# Fitting a minibinder to a YkgJ family cysteine cluster protein

The site on this YkgJ family cysteine cluster protein from Aliiroseovarius posed a mixed chemical problem: aromatic and aliphatic side chains lay among acids and bases, so a binder had to cover nonpolar surface without stranding nearby charges. All structures and binding effects described here were calculated, not measured.

Target: MSSANTGGAIPALTADCQACMGICCVAPSFEKSAEFALSKPALTPCPHLTDRDRCKIYRNLEWHGFSACEKFDCKGAGQYLTQVVYPGKSWRDTPEQKAAMAESYRRLRRVHDLLEIFTLAKSLPLDADQEAARQAALSSLIPEEGWSEESLKRSEADGLFGRLQTVLATFRSAYARKP

Starting binder, 70 residues: MSLFEKLDKEVEKLVKSDEFDYDKLYDLAKEAAKELLKFLRSMGVTKEDIDEYIDLFIIRAFIAAIKYNR

A model of the two together, with the target as the first chain:
């Protein structure tokens, strides 16, 4: 079947927080610790998130006691969520929209983590069957029309992430050798 | 620096040392994954998701070791 998406391009896996609504500052809970200077419930925006969806301490996260946020990398899930899954929408619109966006973000984080590792796995000495499985995995993670809230939910419910984790396990012969 | 970037640098350091072995590489990956898991638990991460994150770090560590052993 011919596809309008003939390039099969992998989405950008480098975070661009200027193109993002800051869902990572909203969705997770924080527990005050050496890594988070304050506690916040899930789905409550961090006090450092501005009205322009920017973190006002971004350049000094560790100094302000937010080293957890420096250690975290969404791998571009944030801007993809903002620009592809929910164009023209915001977590500020309604509580229902906020909850839906947080769930889609969780799923998209899994997608982007898997996209990165299946891309990097090309450098492993995979045999022909393993390489074919790697390419099939990438194809399933890059839907022709992009991800939507519905397709993310459906793919998770259909067991996509578990199946792809099983594919990664089959690569063990190429990387986990012991004498 | 993200945990993945930190792991990559620790793997480079290990590969270039005289003390490299695959058990140490595996341990680096597990410790990096445990560090991330402290922060993911508050986001409703399931037990199955935790295992998958550990696997991702292990595979990434071996990929980095191949990169730096060239």
């Amino acid at each position: 079947m011919s596809s309008a998406n003939t390039g099969g391009a992998i989405p950008a896996l480098t975070a661009d927080c200027q193109a993002c609504m800051g869902i990572c500052c909203v969705a997770p809970s924080f527990e005050k610790s050496a890594e988070f200077a304050l506690s916040k419930p899930a789905l409550t925006p961090c006090p450092h998130l501005t009205d322009r969806d920017r973190c006002k301490i971004y350049r000094n996260l560790e100094w302000h006691g937010f080293s957890a946020c420096e250690k975290f990398d969404c791998k571009g899930a944030g801007q993809y969520l903002t620009q592809v899954v929910y164009p023209g929408k915001s977590w500020r619109d309604t509580p229902e929209q906020k909850a839906a966006m947080a769930e889609s973000y969780r799923r998209l984080r899994r997608v982007h983590d898997l996209l990165e590792i299946f891309t990097l796995a090309k450098s492993l000495p995979l045999d022909a069957d393993q390489e074919a499985a790697r390419q099939a995995a990438l194809s399933s993670l890059i839907p022709e029309e992009g991800w939507s809230e519905e397709s993310l939910k459906r793919s998770e419910a259909d067991g996509l992430f578990g199946r792809l984790q099983t594919v990664l396990a089959t690569f063990r012969s190429a990387y986990a050798r012991k004498p | 620096m993200s945990l993945f970037e930190k792991l990559d640098k620790e793997v480079e350091k290990l590969v270039k040392s005289d003390e490299f072995d695959y058990d140490k590489l595996y341990d680096l990956a597990k410790e990096a994954a445990k560090e991330l898991l402290k922060f993911l638990r508050s986001m409703g991460v399931t037990k199955e998701d935790i295992d998958e994150y550990i696997d991702l770090f292990i595979i990434r560590a071996f990929i980095a070791a191949i990169k730096y052993n060239r």

Each mutant was compared with the baseline, the best design up to that point. Edited residues belong to the binder, and the residues they touch belong to the target.

## I58Y and F62W

On the binder's third helix, I58 had no lasting contact and F62 rested on target Y175. Predicted affinity was essentially unchanged, and the starting design remained the baseline. Both new rings met Y175, but the extra aromatic surface brought no evident net gain.

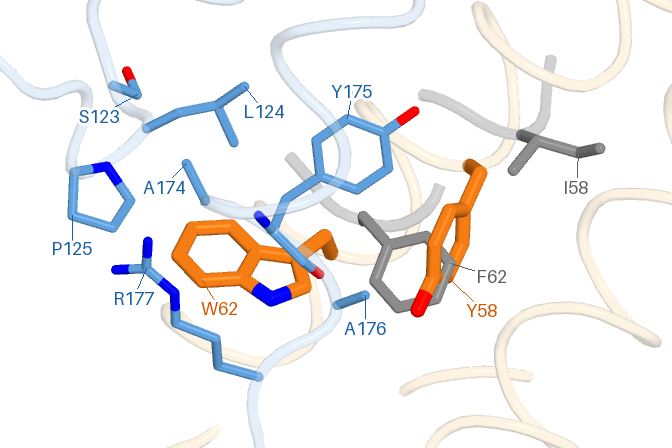
F62W and I58Y near target Y175, with old side chains gray, new ones orange and target residues blue. Only one of the repeated predictions is pictured each time, with dashes for its possible hydrogen bonds; the text follows the consensus of the predictions, so the two can differ.

## Y53D and F62W

Y53, also on helix 3, lay against R110 and hydrogen-bonded to D113; F62 touched Y175. The calculation disfavored this mutant. W62 kept its partner, while D53 held neither. Since the tryptophan had appeared in a neutral mutant, losing the tyrosine was the likelier cause.

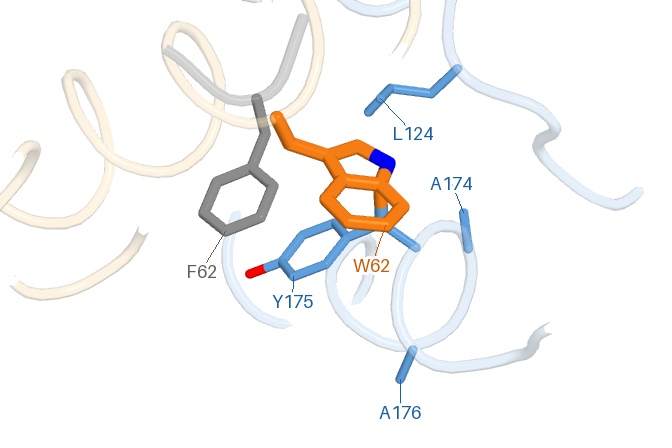
F62W beside target L124, A174, Y175 and A176.

## E35A and Y53E

Binder E35, on helix 2, formed a salt bridge with K71, while Y53 spanned R110 and D113. The mutant was a poorer predicted binder. A35 lost contact and E53 put negative charge near D113; either could have been costly.

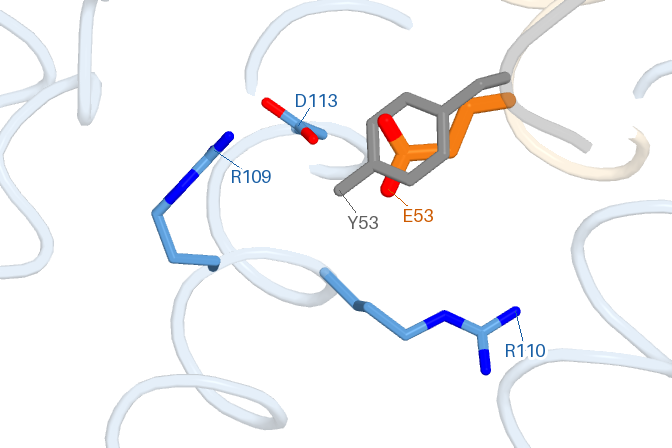
Y53E with target R109, R110 and D113.

## E35P and D49F

Both acids had made salt bridges, E35 with K71 and D49, on helix 3, with R110. Predicted affinity was lower. F49 leaned on R110 without compensating its charge, and P35 had no steady partner. Proline may also have strained the helix.

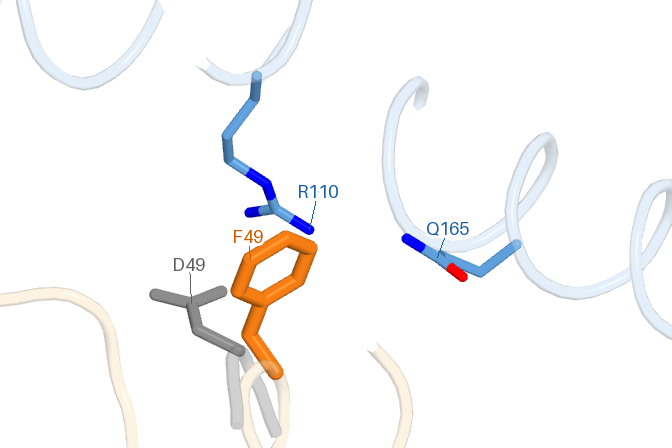
D49F near target R110 and Q165.

## M43F and D49E

M43, on helix 2, touched P28, and D49 paired with R110. This mutant was expected to be a much stronger binder and became the baseline. F43 reached A27, P28, Y105 and R109, while E49 kept the salt bridge and added packing against R110. A broader ring and a longer acid plausibly filled the interface better, though their contributions were not separated.

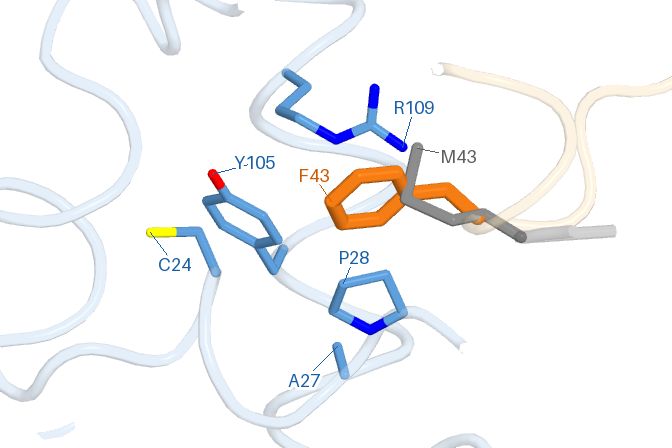
M43F among target C24, A27, P28, Y105 and R109.

## Y26M and F43D

Y26, on helix 2, grazed A176, whereas F43 covered the patch around P28. The result was a poorer predicted binder. M26 made no steady contact, and D43 bridged to R109. That ion pair probably could not repay the lost ring packing.

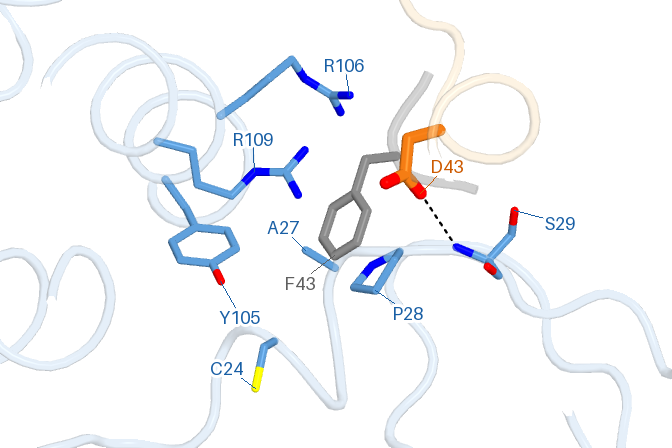
F43D near target A27, P28, Y105 and R109.

## S2D and F62L

S2, in the binder's N-terminal loop, brushed E70, K71 and D73; F62 lay on Y175. Predicted affinity fell. L62 still reached Y175, but D2 lost contact, and backbone hydrogen bonds from binder M1 and L3 disappeared. An acid near target E70 and D73 may have unsettled the terminus.

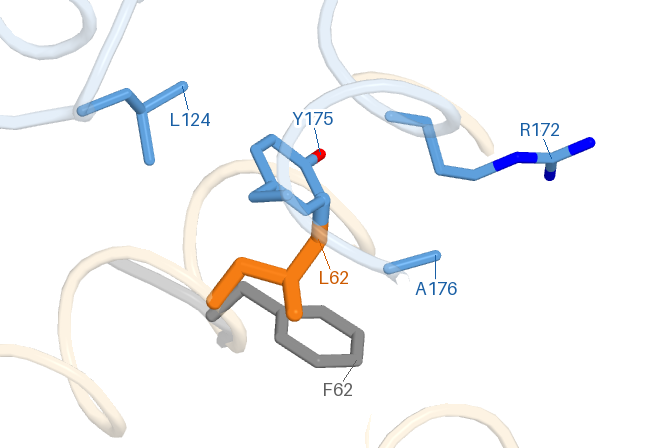
F62L with target L124, R172, Y175 and A176.

## S42E and I63V

S42, on helix 2, touched P28 and made a backbone hydrogen bond with S29. I63, on helix 3, met L120 and L124. A weaker binder was predicted. E42 only skimmed the target loop, and the shorter V63 exchanged L124 for S123, so the fit may have loosened at both places.

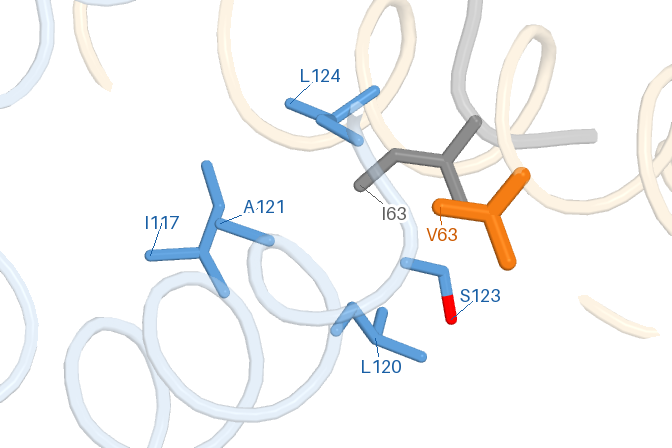
I63V beside target L120, S123 and L124.

## S2T, F39N and I66V

S2 lightly touched E70, K71 and D73. F39, on helix 2, sat against F36, A68 and F72, and I66, on helix 3, grazed S123, L124 and P125. The calculation strongly favored this mutant, and all three edits joined the baseline.

T2 settled on D73, and V66 on L124 and Y175. N39 hydrogen-bonded to the A68 backbone and lay against K71 and F72. Binder F43 now reached F30 and F36, suggesting that removing one ring made room for another. No edit could be credited alone.

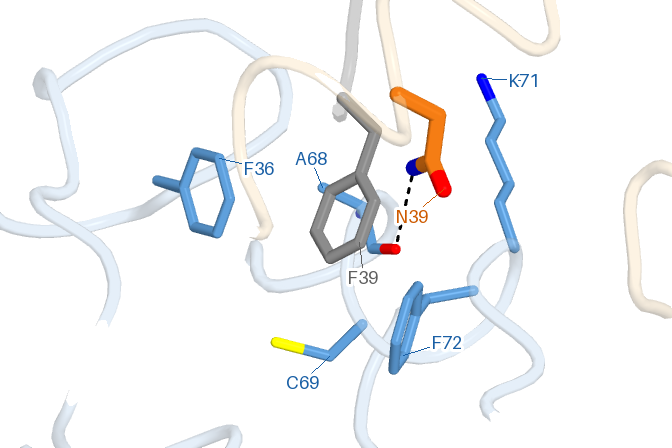
F39N among target F36, A68, C69, K71 and F72.

## L3E, Y22F and E52D

L3, on helix 1, held K71 through packing and a backbone hydrogen bond. Y22, on helix 2, lay along A176 to P179, hydrogen-bonding to the backbone of R177 and K178. E52, on helix 3, engaged R110 and Q165. Predicted affinity dropped sharply. D52 retained the salt bridge, but E3 lost contact and F22, lacking the hydroxyl, kept only A176. The grip probably weakened at both ends of the site.

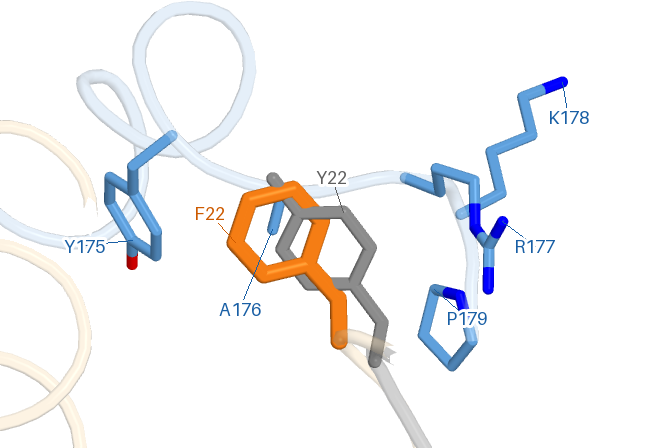
Y22F alongside target residues Y175 to P179.

## D21T and S42G

D21, in a binder loop, had no steady partner, while S42 rested on F36. This was a much poorer predicted binder. T21 stayed unengaged, G42 barely reached S29 and F30, and binder Y22 lost packing on R177 and K178. Glycine may have destabilized the helix, or the loop edit may have shifted Y22.

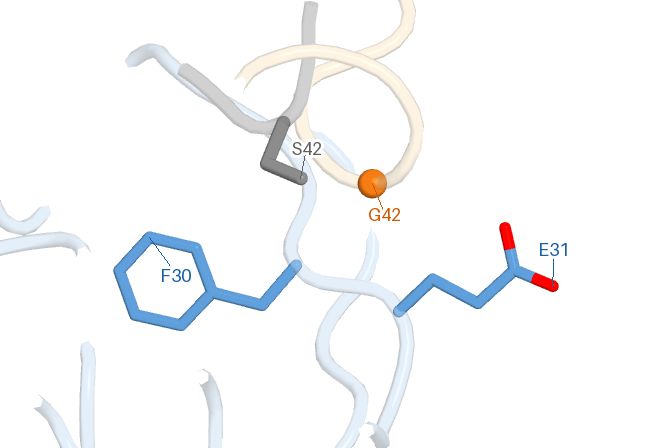
S42G near target F30 and E31, with the old binder laid onto the new pose.

## S42M, I63M and V66E

S42 touched F36, I63 met L120, A121, L124 and Y175, and V66 shared the last two. The mutant was heavily disfavored by the calculation. M42 kept F36 and added target E35, but neither M63 nor E66 reached Y175. Placing a carboxylate against L124 probably carried a desolvation cost too.

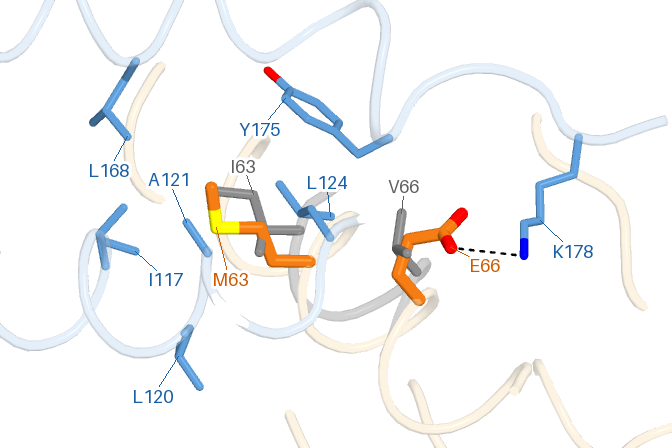
I63M and V66E near target L120, A121, L124 and Y175.

## R60E and K67L

On helix 3, R60 paired with E116 and lay across I117 and L120, although close to the positive K75. K67 grazed L120 and S123. A far weaker binder was predicted. L67 gained packing on S123, but E60 lost L120 and faced E116 with like charge, the likeliest penalty.

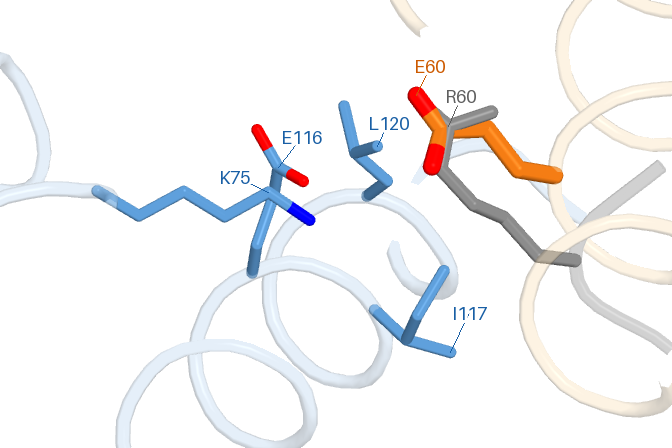
R60E with target K75, E116, I117 and L120.

## F4L, F43W and E49S

F4, on helix 1, lay against K75. F43 nestled among P28, F30, F36, A68, C69 and F72, and E49 now paired with R106. Predicted affinity was much lower. L4 and S49 made only glancing contacts, while W43 met A68, K71 and F72, abandoning the P28 side. The indole may have been too bulky, though all three positions lost interactions.

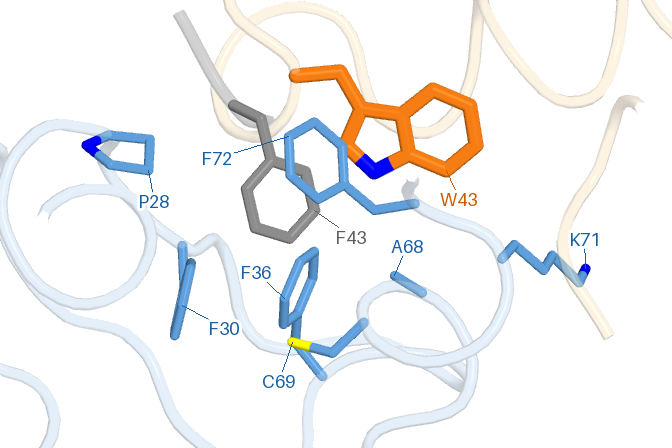
F43W near target P28, F30, F36, A68, K71 and F72.

## D21S, E35A and R60Q

D21 had no lasting contact, binder E35 only brushed K71, and R60 bridged to E116. The calculation strongly disfavored the combination. S21 and A35 had no steady partners. Q60 kept the packing and hydrogen-bonded to E116, suggesting that a neutral amide could not replace the charge, although indirect effects of the other edits remained possible.

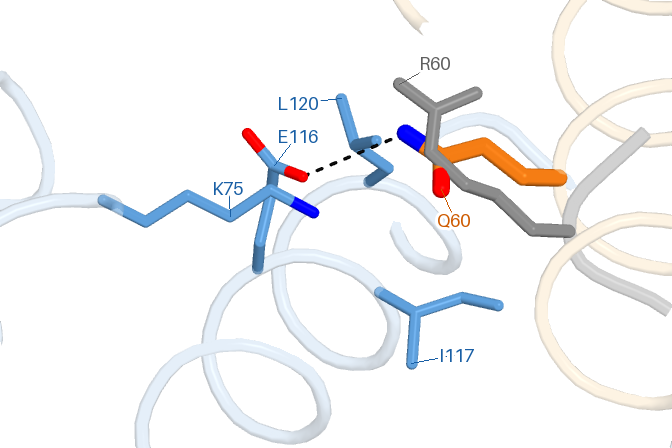
R60Q beside target K75, E116, I117 and L120.

## What this target wants from a binder

The best design carried S2T, F39N, M43F, D49E and I66V. It was a far better predicted binder than the start, with a confidently modelled interface.

Final binder: MTLFEKLDKEVEKLVKSDEFDYDKLYDLAKEAAKELLKNLRSFGVTKEEIDEYIDLFIIRAFIAAVKYNR

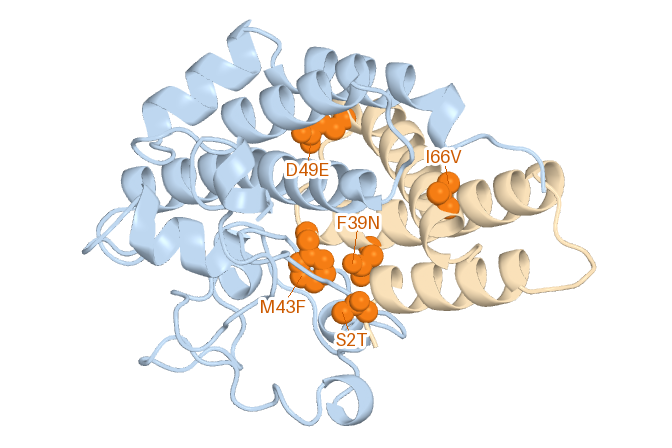
The final complex, with the target pale blue, the binder pale orange and side chains that differ from the start as orange spheres.

The predictions favored phenylalanine at binder position 43 against the target's P28, F30, F36 and F72, with serine at 42 and asparagine at 39 alongside. On helix 3, they favored nonpolar L56, I59, F62, I63 and V66 along the target surface from L114 to L124, and on L168 and Y175.

Around these patches, the preferred binder offered glutamates at 49 and 52 to target R106 and R110, tyrosine at 53 to D113, and arginine at 60 to E116. Binder Y22 held the target's C-terminal backbone, while T2, L3 and F4 engaged target D73, K71 and K75.

Disfavored mutants included those with acids at binder positions 2, 3, 42, 43, 53, 60 or 66, tryptophan at 43, glycine at 42, no hydroxyl at 22 or no positive charge at 60. Because edits always came in groups, these preferences remained inferences about combinations.